# Tuning a nanobody against a bacterial response regulator domain

The starting design was a nanobody modelled against a mostly helical face of a bacterial response regulatory domain-containing protein. Every structure and binding effect described here is a prediction model's plausible guess, and none was measured.

Target sequence: MARILVIDDDIQICEMLSQMLQKEGFEVAYAENGIKAGRIYRAIFVDLVITDIIMPDKEGLETIVELRRDFPDIKIIAISGGGRVGPEPYLKMAKSMGAMFTFVKPIDRGELVDAIHKALGSEKK

Starting nanobody: DVQLQASGGGSVQAGGSLRLSCVASQNVFENALAGWYRQVPGSQRERVALIYRDITAYAGSVEGRFTISRDNAKNSIYLQMNNLKPEDSAVYYCRALSLYDYWGQGTQVTVSS

Backbone model:
């Protein structure tokens, strides 16, 4: 059973993603910031991280850099939405930093689940 | 030890321009998430502009007016600030985040109406 860590300071988003992913058979933990995410990642085995990278005063891109620095084998999916600024430069930057897939909110469940399987290598035969 | 030295701040009237510079003692910007942040006393530090490799991103409040650039040969990043507004007044900090998290000491920008 793969374990997913969701990083988002919006509890409603964390709860929605948790419920969606649990129905797909994943274990889900969440953290409201990168510091707590790092602590959880060290304390339990996490197979993949999903992180929001665009929040008005938040450190989403910085979180990707810090997690990749501390955990070089970490697998990351970046999501963005909710801002006045179009997300494309931030998503492109996240991809360049090592995010394996990127999404714009609202997130299509099937596309996200497919990306998770690709990131974990479970679709490869 | 890596040192980041920010400079180029000053006082300017609204509509004016300034160019901030951040020089590092070693090559730390080439593979870092580098950028400029600003802080008004009593407020949280906010992201202004970022550069990573060839990709730049800006806060909505400065997009179209500010331009970040990097010169790896000079171990420097820059922030060209055009059409300045009083709300741009703040201490501006440069940062390089990679294996280590380096911050400059800040440079004051004051825009009068």

Residues are numbered sequentially along each chain, without an antibody numbering scheme. The nanobody's CDR2 residues L50, Y52, I55 and A57 covered a largely nonpolar patch around target Y90, M93 and M97. L33 in CDR1 and L97 in CDR3 both rested on target E62 and V65. Charges paired up nearby, with binder R47 forming a salt bridge to target E62, and binder R95 to target E66.

## 1. A59->K

Substituting A59->K in CDR2 left predicted affinity about the same. Alanine only grazed target Y90, and the longer, charged lysine did no more. The starting design remained the parent, the design on which the next variant was built.

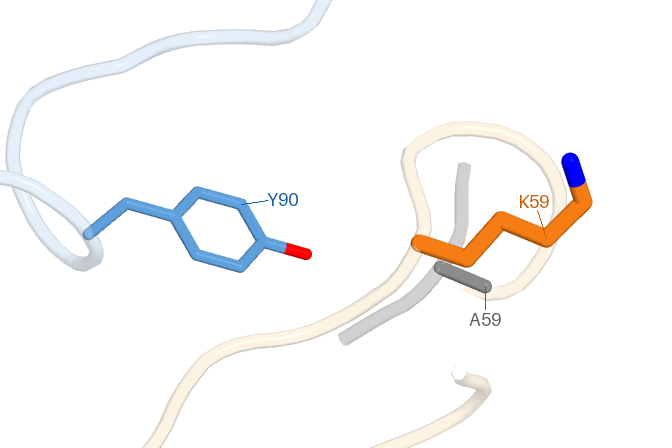
A59->K beside target Y90, with the old side chain in gray, the new one in orange and the target's residues in blue. Throughout, dashed lines are the polar contacts of just the one model drawn; only those that persist from model to model count as bonds in the text.

## 2. Y52->L/S98->I

The variant Y52->L/S98->I was predicted to bind far more weakly and was discarded. In the parent, Y52 lay across target M93, S96 and M97, while S98 in CDR3 hardly reached target V65 and R69. The variant could not be placed reliably on the target. Methionines pack well against aromatic rings, so losing the tyrosine is a plausible cause, though the two substitutions were not separated.

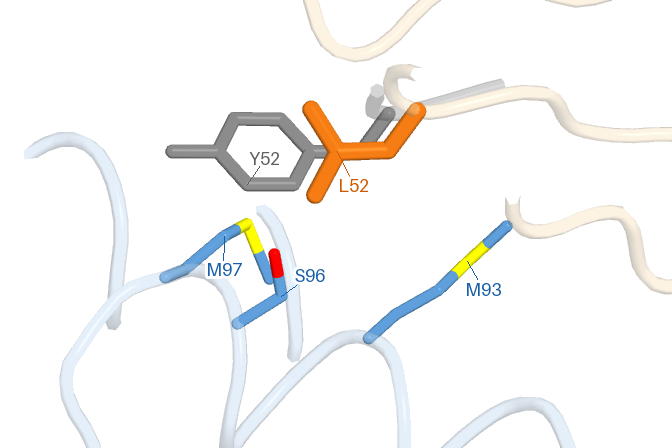
Y52->L with target M93, S96 and M97.

## 3. S98->G

S98->G in CDR3 was predicted to strengthen binding, and this variant became the parent. Serine and glycine both just brushed target V65 and R69, so the contacts do not explain the gain. Glycine allows backbone angles that other residues disfavor, which may have let the loop settle more comfortably.

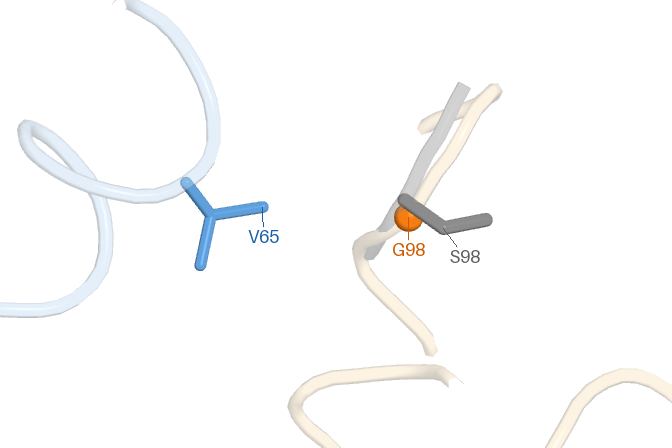
S98->G near target V65.

## 4. I51->T/L97->D

With I51->T/L97->D, predicted affinity was much lower, and the parent was kept. Binder I51 in CDR2 had only skimmed target M93, whereas L97 had rested against target E62, V65 and E66. No dependable pose emerged. Aspartate would put a negative charge beside two glutamates while removing nonpolar contact, a likely penalty, although the threonine may also have contributed.

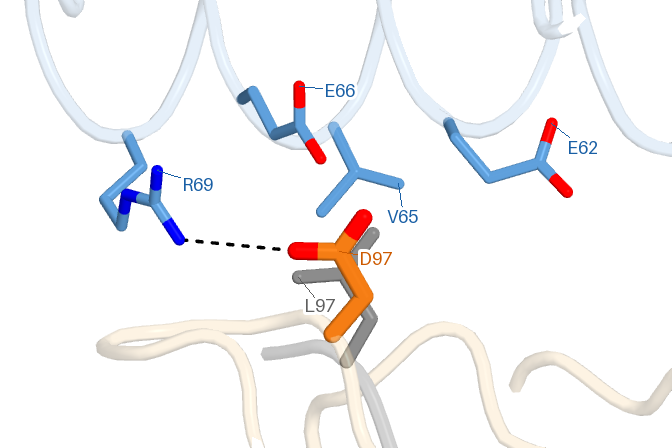
L97->D with target E62, V65, E66 and R69.

## 5. L97->Y

L97->Y was predicted to bind about as tightly as the parent and was not adopted. Tyrosine kept leucine's contacts with target E62, V65 and E66 and added a hydrogen bond to E66. Among other shifts, hydrogen bonds from binder Y37 to target E62 and from the binder Y58 backbone to target Y90 disappeared, so gains and losses may have cancelled.

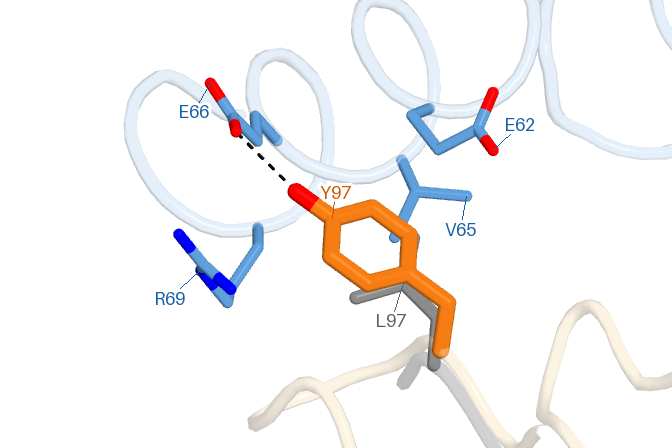
L97->Y with target E62, V65, E66 and R69.

## 6. L97->F/L99->R

Predicted affinity was higher for the CDR3 pair L97->F/L99->R, and both were carried forward. Phenylalanine covered target E62, V65 and E66 as leucine had, but with a broader nonpolar face. Where binder L99 had scarcely met target R69, R99 made a backbone hydrogen bond to it, a contact that does not rely on the new positive charge. Binder R47 also gained a salt bridge to target E59. Either substitution, or both, could account for the improvement.

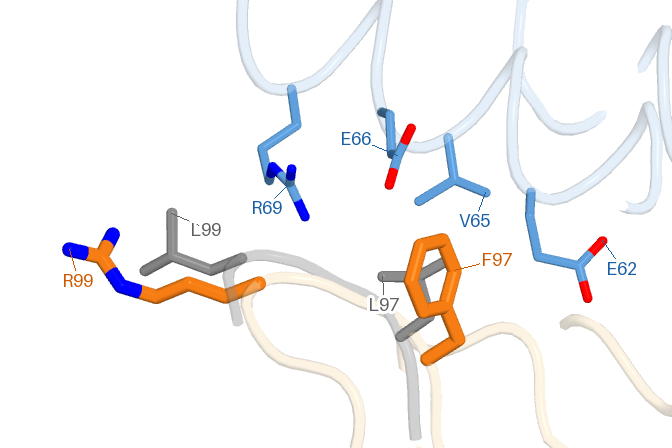
L97->F/L99->R with target E62, V65, E66 and R69.

## 7. L50->I/T56->Q

The CDR2 variant L50->I/T56->Q was predicted to bind more tightly and became the parent. Isoleucine retained leucine's contact with target M93 and also reached target Y90. Glutamine, like the threonine before it, stayed at the fringe of target P89 and M93. The salt bridge from binder R47 to target E59 was lost. A better nonpolar fit at position 50 is a reasonable reading, but that change was not tested alone.

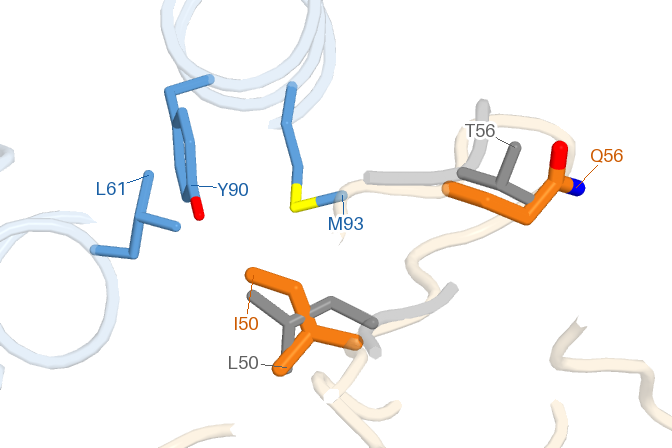
L50->I/T56->Q with target L61, Y90 and M93.

## 8. A57->V

A57->V in CDR2 was predicted to weaken binding, so alanine stayed. Valine extended alanine's contact with target Y90 to target P89 and M93, but binder I50 lost its hold on Y90. The branched side chain may have crowded a patch that was already well filled.

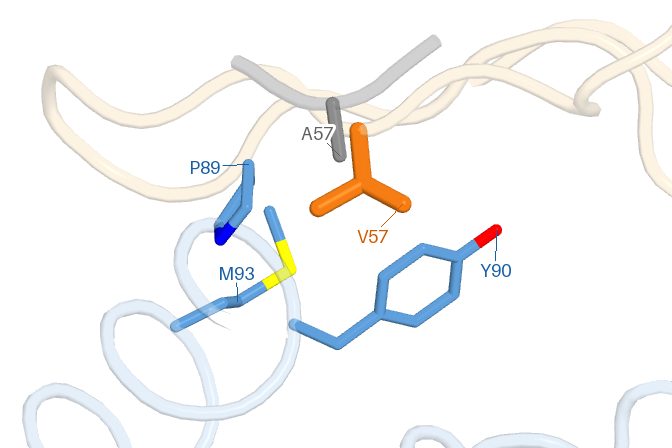
A57->V with target P89, Y90 and M93.

## 9. Y52->I/Y58->F

For Y52->I/Y58->F in CDR2, predicted affinity was far lower, and neither substitution was kept. The parent's Y52 spanned target M93, S96 and M97, while its Y58 made only glancing contact with target Y90. The variant's placement was too uncertain to interpret. Suspicion again falls on replacing the flat ring at position 52, without clearing the other change.

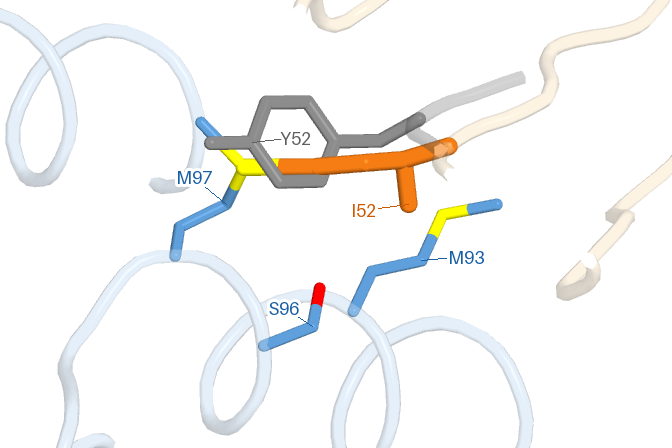
Y52->I with target M93, S96 and M97.

## 10. I50->L/F97->H

I50->L/F97->H was predicted to bind much more weakly and was set aside. Returning to leucine gave up contact with target Y90, and histidine touched target E62 and E66 without reaching V65. The backbone hydrogen bonds from binder G98 and R99 to target R69 also vanished, suggesting that both CDR2 and CDR3 had loosened.

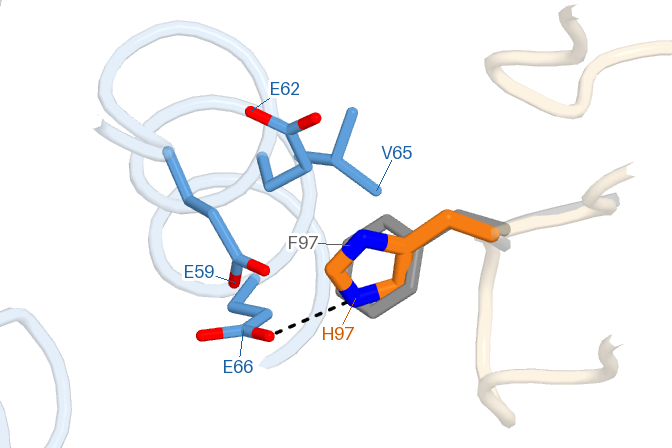
F97->H with target E59, E62, V65 and E66.

## 11. L33->N/Y100->R

The pair L33->N/Y100->R was predicted to weaken binding greatly, leaving the parent in place. Binder L33 had nestled against target L61, E62 and M97, while Y100 in CDR3 had little contact with target R69. No trustworthy pose was found. Polar asparagine would suit the leucine's mostly greasy surroundings poorly, and the new arginine might repel target R69.

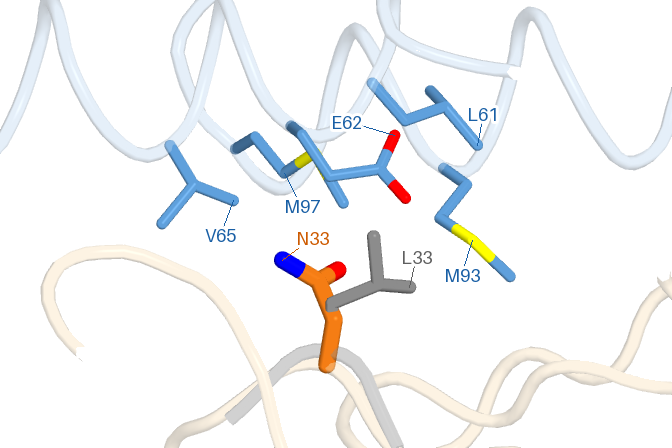
L33->N, laid onto the earlier design's pose, with target L61, E62, V65, M93 and M97.

## 12. L33->G

Predicted affinity was far lower with L33->G in CDR1, and leucine was retained. Glycine has no side chain to set against target L61, E62 and M97, and the variant had no convincing position on the target. This single substitution shows that position 33 mattered in its own right, probably by filling nonpolar space, though glycine could also have loosened the loop.

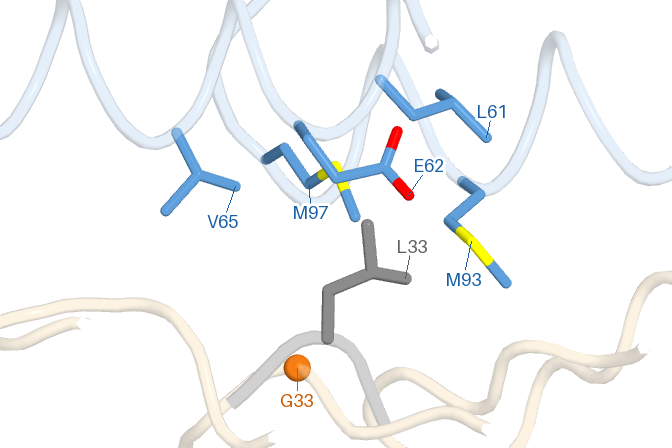
L33->G with target L61, E62, V65, M93 and M97.

## 13. L33->R/Q56->F

The variant L33->R/Q56->F was predicted to bind far more weakly and was dropped. Its pose was unreliable, so only the parent's contacts offer clues. Arginine might have paired with target E62, but it would also bring a charge up against target L61 and M97. Binder Q56 had been marginal to target P89 and M93, and the effect of a ring there is unresolved.

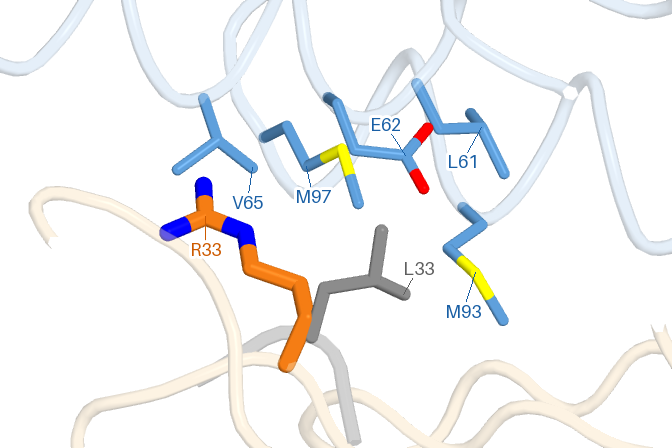
L33->R, laid onto the earlier design's pose, with target L61, E62, V65, M93 and M97.

## 14. Y52->H/R95->S

Y52->H/R95->S gave a much lower predicted affinity and was not taken further. In this parent, R95 in CDR3 formed a salt bridge with target E62, which serine cannot make. Histidine would also offer target M93 and M97 a smaller, more polar ring than tyrosine did. The variant could not be positioned with confidence, and either loss may have been responsible.

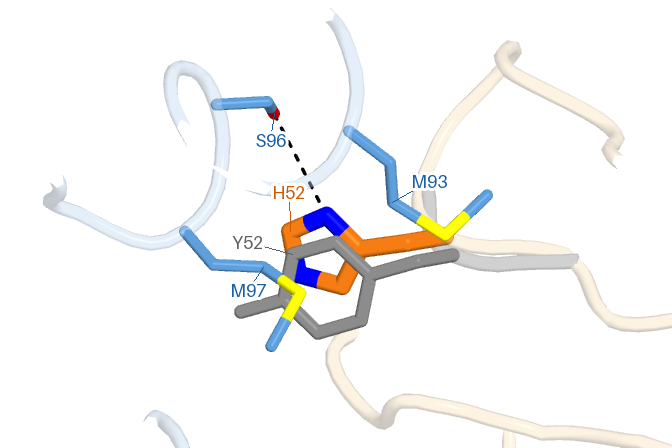
Y52->H with target M93, S96 and M97.

## 15. F97->H

On its own, F97->H was predicted to weaken binding sharply, so phenylalanine stayed. Histidine kept contact with target E62 and E66 and formed a hydrogen bond to E66, but again missed target V65. The polar bond apparently could not replace the nonpolar cover. This substitution alone could have been enough to explain variant 10.

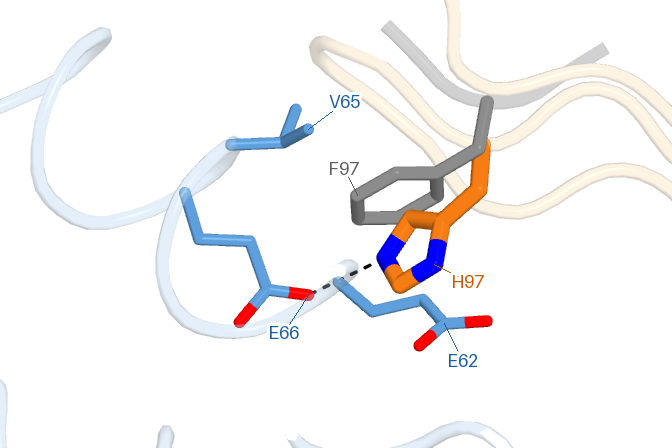
F97->H with target E62, V65 and E66.

## 16. I50->R

With I50->R in CDR2, the nanobody was predicted to bind more weakly, and the parent stood. Arginine exchanged isoleucine's contacts with target Y90 and M93 for salt bridges to target E59 and E62. Charged groups must shed water to pair, so the new bridges may have returned less than the lost packing had provided.

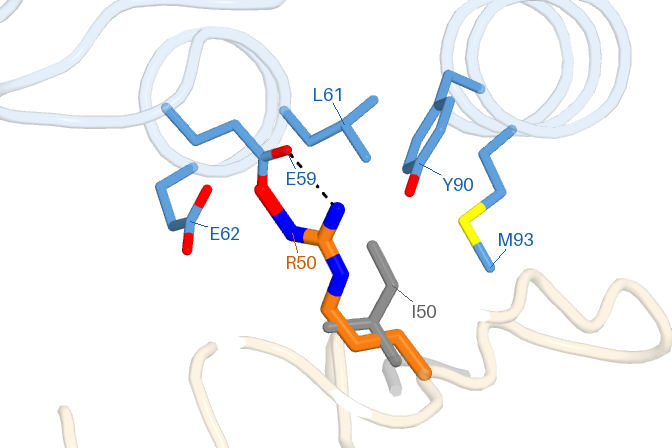
I50->R with target E59, L61, E62, Y90 and M93.

## 17. Y52->H/F97->Y

Predicted affinity was lower for Y52->H/F97->Y, which was not kept. Histidine still lay against target M93 and M97 and formed a hydrogen bond to target S96, but binder R53 lost its own bonds to that serine. Tyrosine preserved phenylalanine's contacts and added a hydrogen bond to target E66. The lost bonds or the greater polarity of either ring might explain the decline.

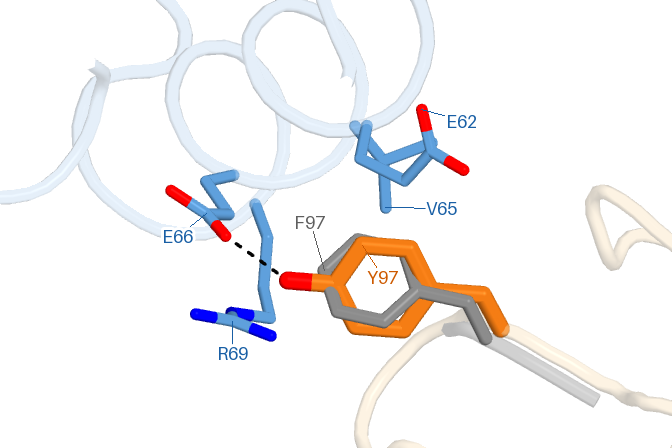
F97->Y with target E62, V65, E66 and R69.

## 18. L33->M/Y52->R

L33->M/Y52->R was predicted to bind much more weakly and was rejected. The parent's L33 and Y52 both met target M97, and changing them together left no credible pose. Methionine is a fairly mild replacement for leucine, so a charge beside the target's methionines seems the likelier cause, though neither substitution was isolated.

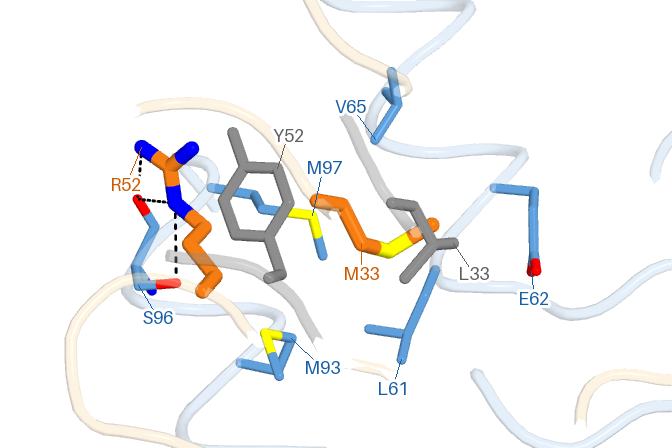
L33->M/Y52->R with target L61, E62, V65, M93, S96 and M97.

## The resulting design and what the target favors

The best design was variant 7, carrying L50->I/T56->Q/L97->F/S98->G/L99->R. It was predicted to bind far more tightly than the starting nanobody, with moderate confidence in the modelled interface.

Final nanobody: DVQLQASGGGSVQAGGSLRLSCVASQNVFENALAGWYRQVPGSQRERVAIIYRDIQAYAGSVEGRFTISRDNAKNSIYLQMNNLKPEDSAVYYCRAFGRYDYWGQGTQVTVSS

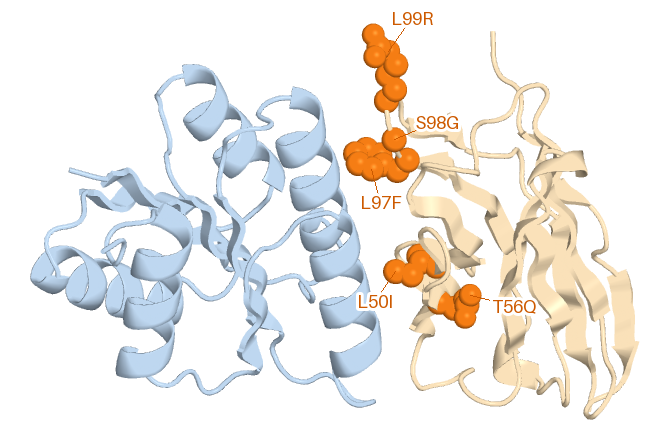
The whole final complex, with the target in pale blue, the binder in pale orange and side chains that differ from the start as orange spheres.

The predictions favored well-fitted nonpolar side chains over the target's L61, V65, Y90, M93 and M97. On the binder, that meant leucine at 33, isoleucine at 50, a small alanine at 57 and phenylalanine at 97, reaching target V65. Tyrosine appeared preferred at 52, although it was only ever replaced alongside another residue.

Around this core, the favored design paired binder R47 and R95 with target E62, and binder R53 with target S96. Glycine was preferred to serine at binder position 98, where the CDR3 backbone bonded to target R69.

The predictions argued against stripping the side chain from binder position 33, enlarging 57 to valine, or putting a charge at 50 or histidine at 97. On this surface, new hydrogen bonds and salt bridges did not make up for lost nonpolar packing in predicted affinity.